The target was a DUF4406 domain-containing protein.

Target sequence: MTKLFISQPMRGRRMADIVRERKTLVADAAVALQEDEIAVLDTLFDDTDATPLALLARALGKLAEADAVIFAPGWETARGCRMEHLAAEEYGIRIVEG

Starting minibinder: SSPEERSVERLEELIQALDDMLELFGSYMSISDDSARLFDRAVDEVEDIVANLPVPPGDGEDFLRKAAENTAKFEALFKRKNQ

The two are predicted to dock like this:
């Protein structure tokens, strides 16, 4: 089963909107990968004590497990998404076009 | 809108978010404790808002039932995904 990482801007957004967008991105990735089922890596971190860099480090750990990554529309505006995109490119993780 | 109308709108949003979380988490390899806490906080918020609704709380009982149904579904899903 293909392991999917989702890179999504979250700052200033309601959790309901984040979750709804993730549902759409999972569906988009399944179509692009031509797979009926994919396994999503859980990156909805809820750690109010962690620094942004520490959260990025946790996210990069999950990205290292991934077979593919999909980027939400507007990812370019979010520092964390840009770092994840660079990591995917430089370390050869497949980027799914959504 | 009135405070009561805003509370009902928030309750509807929270129930929808719980439904969306269940659908999303169905695709997960495993569900983290962080994700479980996010789900639980949404349930807690439903309970808190209903507890502060004006008396009598007719619609409040319906929202509590929906949250309890979602909690039961989440617990079954969590067990399945993490075993």
């Amino acid at each position: 089963m293909t392991k999917l990482f989702i890179s999504q801007p979250m700052r200033g957004r309601r959790m309901a909107d984040i979750v709804r967008e993730r549902k759409t991105l999972v569906a988009d990735a399944a179509v692009a990968l031509q797979e009926d089922e994919i396994a999503v890596l859980d990156t909805l971190f809820d750690d109010t004590d962690a620094t942004p860099l520490a959260l990025l480090a946790r996210a990069l750990g999950k990205l290292a497990e991934a077979d593919a990554v999909i980027f939400a529309p507007g990812w370019e505006t979010a520092r964390g998404c840009r770092m994840e995109h660079l990591a995917a490119e430089e370390y050869g993780i497949r980027i799914v076009e959504g | 809108s009135s405070p009561e109308e805003r509370s009902v709108e928030r309750l509807e949003e929270l129930i929808q978010a719980l439904d969306d979380m269940l659908e999303l988490f169905g695709s997960y390899m495993s569900i983290s404790d962080d994700s479980a806490r996010l789900f639980d906080r949404a349930v807690d918020e439903v309970e808190d808002i209903v507890a502060n609704l004006p008396v009598p709380p007719g619609d409040g009982e319906d929202f509590l039932r929906k949250a309890a149904e979602n909690t039961a579904k989440f617990e079954a899903l969590f067990k399945r995904k993490n075993q």

All structures and effects described here come from computational prediction, and real binding may differ.

We begin with Arg41Leu, a mutant that performed about as well in silico as the template, meaning the best design so far, here the starting one. On the binder's second helix, Arg41 had formed a salt bridge with the target's Asp46, which the shorter, uncharged leucine only grazed. That bridge appeared dispensable, and the template stayed as it was.

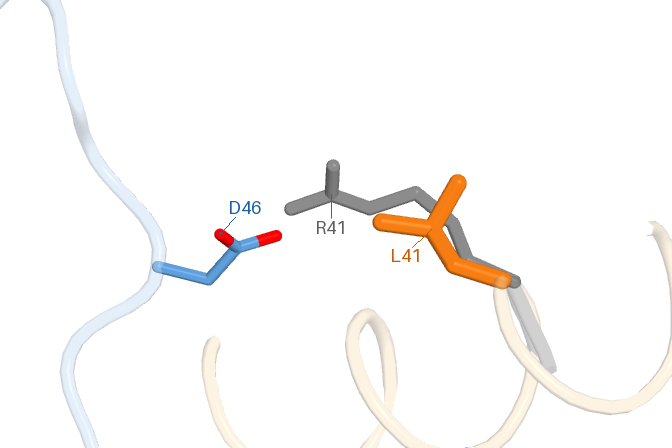
Arg41Leu beside the target's Asp46, with the old side chain in gray, the new one in orange and target residues in blue. Each close-up shows one of several predicted models, with close polar atoms joined by dashes; some don't hold up in repeat predictions, and the text doesn't count them.

Leu24Asp was expected to be a far weaker binder. From the first helix, Leu24 had rested against the target's Arg22. Aspartate might seem a natural partner for arginine, but the mutant could not be placed reliably on the target. Arginine also has a hydrocarbon stalk, and a short, charged side chain was probably a poor substitute for leucine against it.

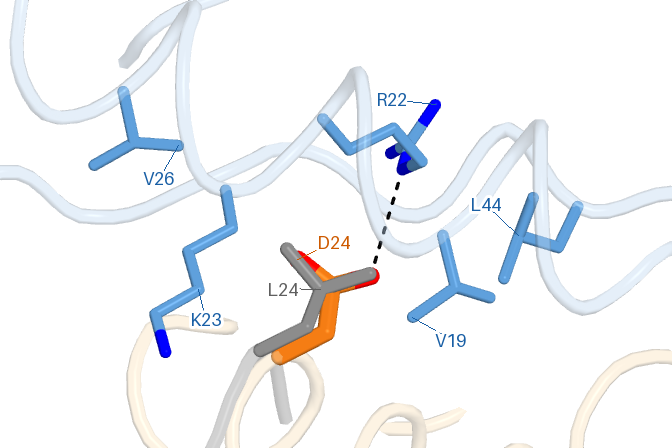
Leu24Asp with the target's Val19, Arg22, Lys23, Val26 and Leu44.

Ile31Tyr underperformed badly in silico. Ile31, in the loop between the binder's first two helices, had only brushed the target's Asp42, and with tyrosine the predicted complex became uncertain. So faint a contact hardly explains the loss, though the large ring may have disturbed the loop.

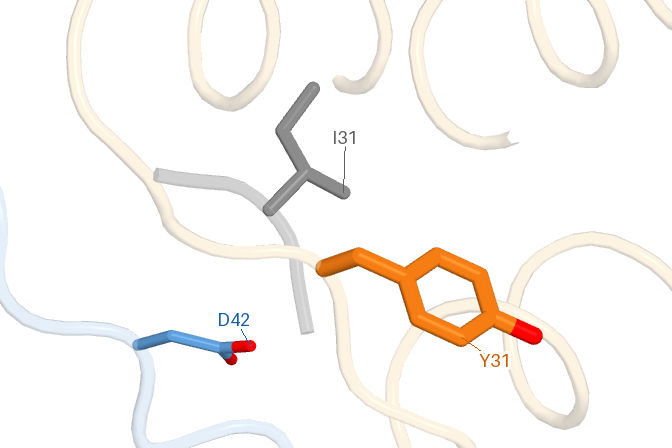
Ile31Tyr near the target's Asp42.

Met21Trp came out level with the template in silico. Met21, on the first helix, had leaned on the target's Val19, while tryptophan reached Met15 and Leu44 as well. This hydrophobic patch seemed to have room for a large ring, but the wider contact brought no predicted gain, and methionine stayed.

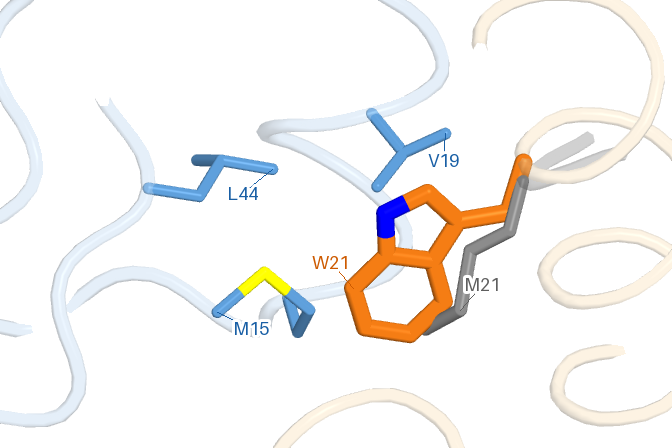
Met21Trp with the target's Met15, Val19 and Leu44.

For Asp20Gln + Phe25Leu, the expectation was much weaker binding. Both positions lay on the first helix, where Asp20 had made a salt bridge with the target's Lys23 and Phe25 had covered its Leu44. The swaps removed a charge and shrank a hydrophobic side chain, and no dependable binding arrangement emerged. Either or both could have been responsible.

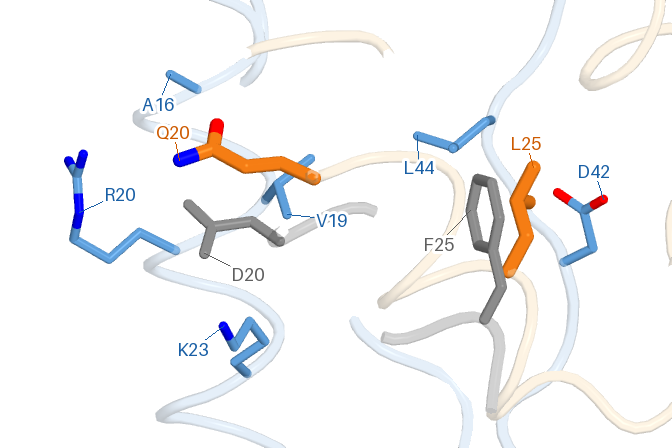
Asp20Gln + Phe25Leu with target residues including Val19, Lys23, Asp42 and Leu44.

Leu24Phe fell far short of the template in silico. The side chain facing the target's Arg22 stayed hydrophobic this time, yet the binder's placement again became uncertain. Taken with the aspartate result, this suggested that the site needed leucine's size and shape as well as its nonpolar character.

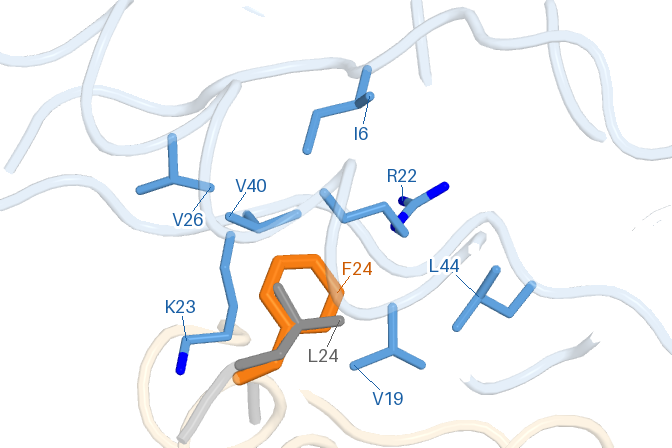
Leu24Phe with target residues including Val19, Arg22, Val26, Val40 and Leu44.

Ala17Leu was expected to be a much stronger binder. On the first helix, the small Ala17 had touched only the target's Ala16. Leucine kept that contact and extended to Met15 and Val19, and the binder's Met21 now met Met15 too. The larger side chain probably filled spare space against this hydrophobic face of the target's helix. This mutant became the template.

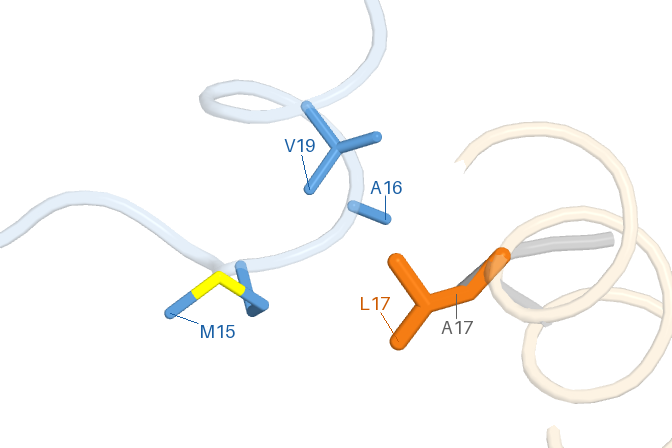
Ala17Leu with the target's Met15, Ala16 and Val19.

Glu13Tyr made little difference in silico. Glu13, earlier on the same helix, had formed a salt bridge with the target's Arg14. Tyrosine instead lay against Arg14 and Ala16 and hydrogen-bonded to the Ala16 backbone, while the binder's Ser27 stopped nestling against the target's Val40. Gains and losses apparently balanced, and glutamate was retained.

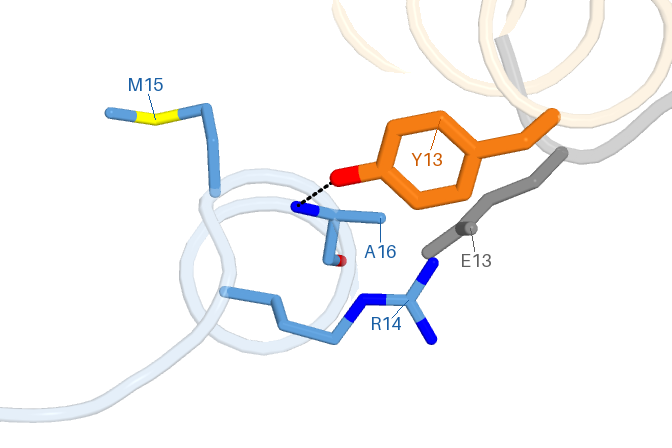
Glu13Tyr with the target's Arg14, Met15 and Ala16.

Glu13Trp underperformed the template by a wide margin in silico. Tryptophan gave up the same salt bridge and hardly reached the target's Arg14, and the binder's Ser27 again lost its snug fit with Val40. Tyrosine had survived those losses, so the likely difference was that tryptophan supplied nothing in return.

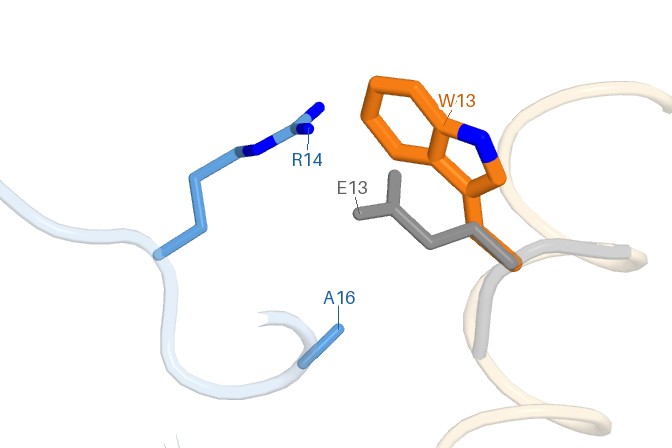
Glu13Trp with the target's Arg14 and Ala16.

Met29Leu + Asp34Ile was expected to bind about as well as the template. In the binder's loop, leucine reproduced methionine's contacts with the target's Lys3 and Ala39 and its backbone hydrogen bond to Val40. On the second helix, Asp34 had touched the target's Phe45 and Asp46, hydrogen-bonded to the Asp46 backbone and paired with Arg58; isoleucine kept only the Phe45 contact. The binder's Ser27 also packed less against Val40. Despite these losses the pair was tolerated, though not adopted.

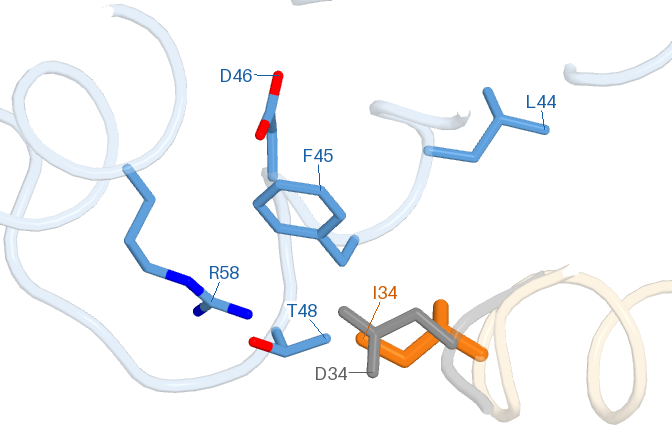
Asp34Ile with target residues including Phe45, Asp46 and Arg58.

Asp34Asn on its own matched the template in silico. Like isoleucine, asparagine kept contact with the target's Phe45 while losing the hydrogen bond to Asp46 and the salt bridge to Arg58. Those polar links looked important but apparently added little, perhaps because water competes well for such groups. Aspartate stayed.

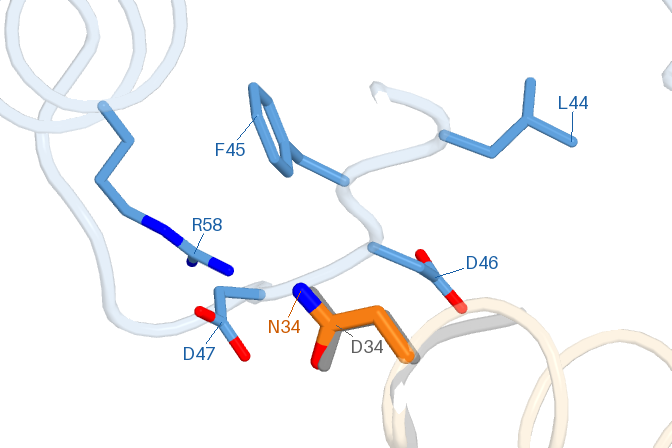
Asp34Asn with target residues including Phe45, Asp46 and Arg58.

With Tyr28Leu + Met29Glu, both in the binder's loop, expected binding was essentially unchanged. Leucine touched the target's Val40 and Asp42, as tyrosine had. Glutamate kept the backbone bond to Val40 and added a salt bridge to Lys3, but left Ala39 and came near the like-charged Glu65. Packing was also lost between the binder's Phe25 and the target's Leu44, and between Ser27 and Val40. The effects may have cancelled, and the template was kept.

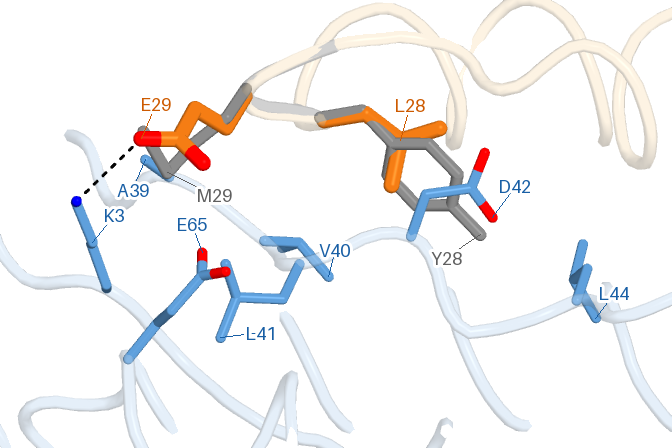
Tyr28Leu + Met29Glu with target residues including Lys3, Ala39, Val40, Asp42 and Glu65.

Tyr28Phe outperformed the template in silico. Without its hydroxyl, the ring still sat against the target's Val40 and Asp42 and now reached Leu44 too. A purely nonpolar ring probably settled better into this largely hydrophobic spot, where the smaller leucine had not reached Leu44. The new template carried both Leu17 and Phe28.

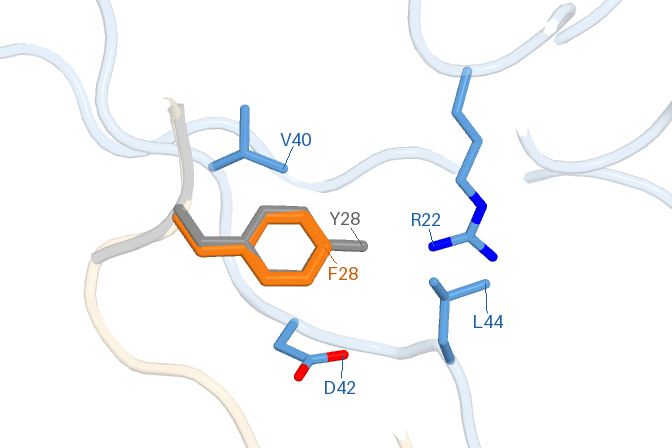
Tyr28Phe with the target's Arg22, Val40, Asp42 and Leu44.

Met21Ile was expected to bind far more weakly. In this template, Met21 spanned the target's Met15 and Val19, whereas isoleucine touched only Val19. The binder's Asp34 also lost its hydrogen bond to the Asp46 backbone, although that loss had been tolerated before. Since tryptophan had been accepted here in the starting design, the position seemed to need reach, which the shorter, beta-branched isoleucine lacked.

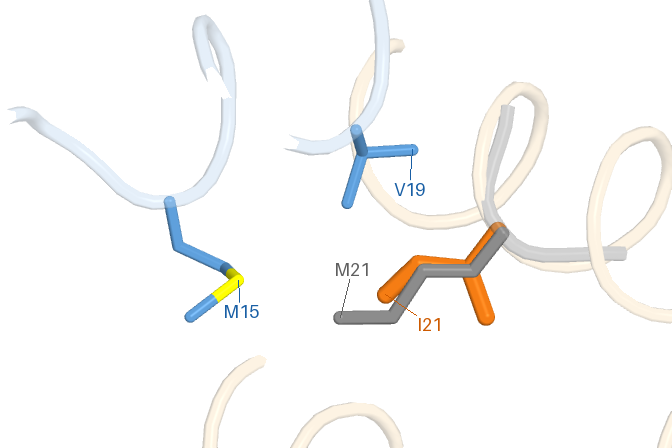
Met21Ile with the target's Met15 and Val19.

Arg41Lys neither outperformed nor underperformed in silico. Lysine preserved the positive charge and the salt bridge with the target's Asp46. As leucine had also been tolerated, this second-helix position appeared undemanding, and arginine remained.

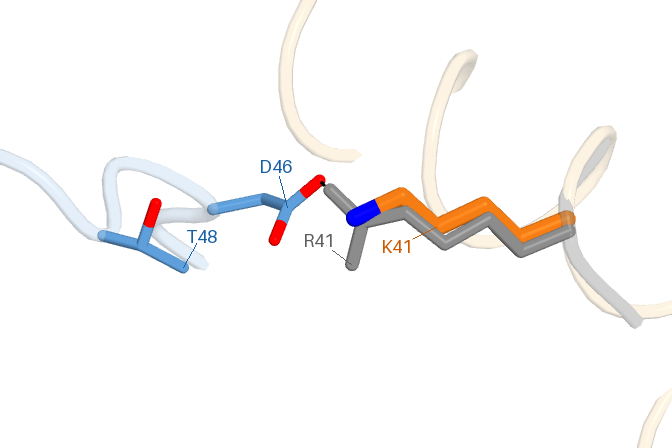
Arg41Lys with the target's Asp46 and Thr48.

Leu38Ala also held roughly even with the template in silico. From the second helix, Leu38 had pressed against the target's Met15 and Leu44. Alanine only skimmed Met15 and Asp46, and the binder's Phe28 lost touch with Leu44. The contacts do not explain why shedding this much hydrophobic packing cost so little. The swap was not kept.

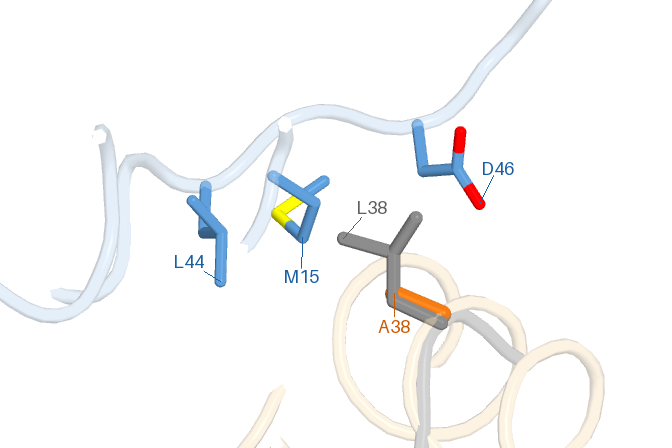
Leu38Ala with the target's Met15, Leu44 and Asp46.

Met29Glu + Gly58Ala was expected to be a stronger binder, and became the template. As before, Glu29 traded methionine's contact with the target's Ala39 for a salt bridge to Lys3, keeping the backbone bond to Val40 and sitting near Glu65. The binder's position 58, on its third helix, had no lasting contact with the target as either residue, though alanine generally stabilizes a helix better than glycine. Neither swap was tested alone, so the gain could have come from the salt bridge, a steadier helix or both.

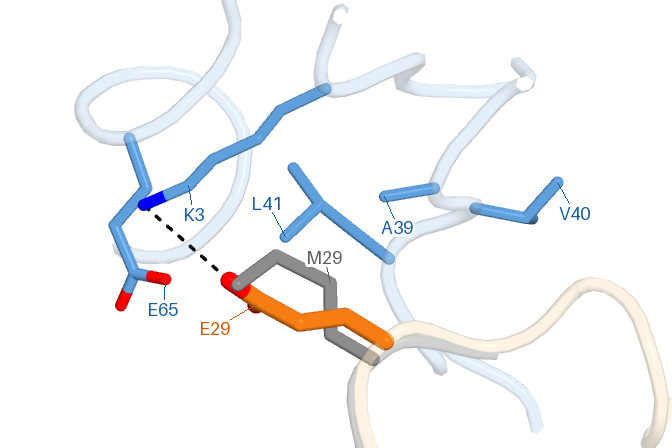
Met29Glu with target residues including Lys3, Ala39, Val40 and Glu65.

The best design overall was therefore Ala17Leu + Tyr28Phe + Met29Glu + Gly58Ala, which far outperformed the starting minibinder in silico and had a confidently predicted interface.

Final sequence: SSPEERSVERLEELIQLLDDMLELFGSFESISDDSARLFDRAVDEVEDIVANLPVPPADGEDFLRKAAENTAKFEALFKRKNQ

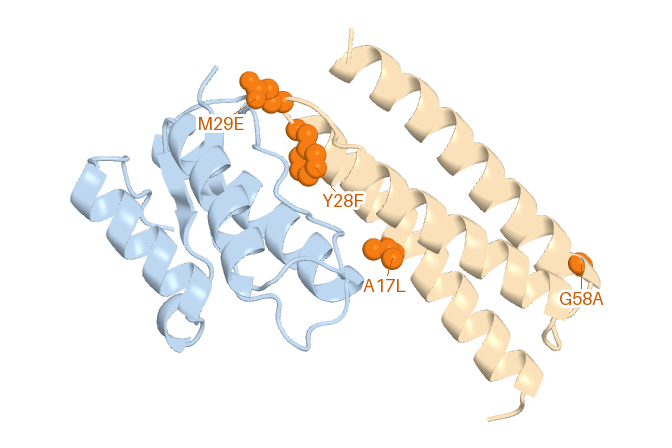
The final complex, with the target in pale blue, the binder in pale orange and the side chains that differ from the start as orange spheres.

So what did this target want? Above all, the predictions favored well-fitted hydrophobic side chains on the binder's first helix and the loop after it. That meant leucine at 17 against the target's Met15, Ala16 and Val19, a long side chain such as methionine at 21, leucine at 24 against Val19 and Arg22, and phenylalanine at 28 against Val40 and Leu44. They also favored keeping the binder's Asp20 and Phe25, which faced the target's Lys23 and Leu44, although these were only changed together. The loop's backbone bond to Val40 persisted with every residue tried at 29, where glutamate facing Lys3 was favored when accompanied by alanine at 58.

The salt bridges from binder positions 13, 34 and 41 could each be given up at little predicted cost, provided, it seemed, that the replacement at 13 made contacts of its own. The bulk of Leu38 was similarly optional. The swaps the predictions argued against were aspartate or phenylalanine at 24, isoleucine at 21, tryptophan at 13, tyrosine at 31, and the combination of glutamine at 20 with leucine at 25.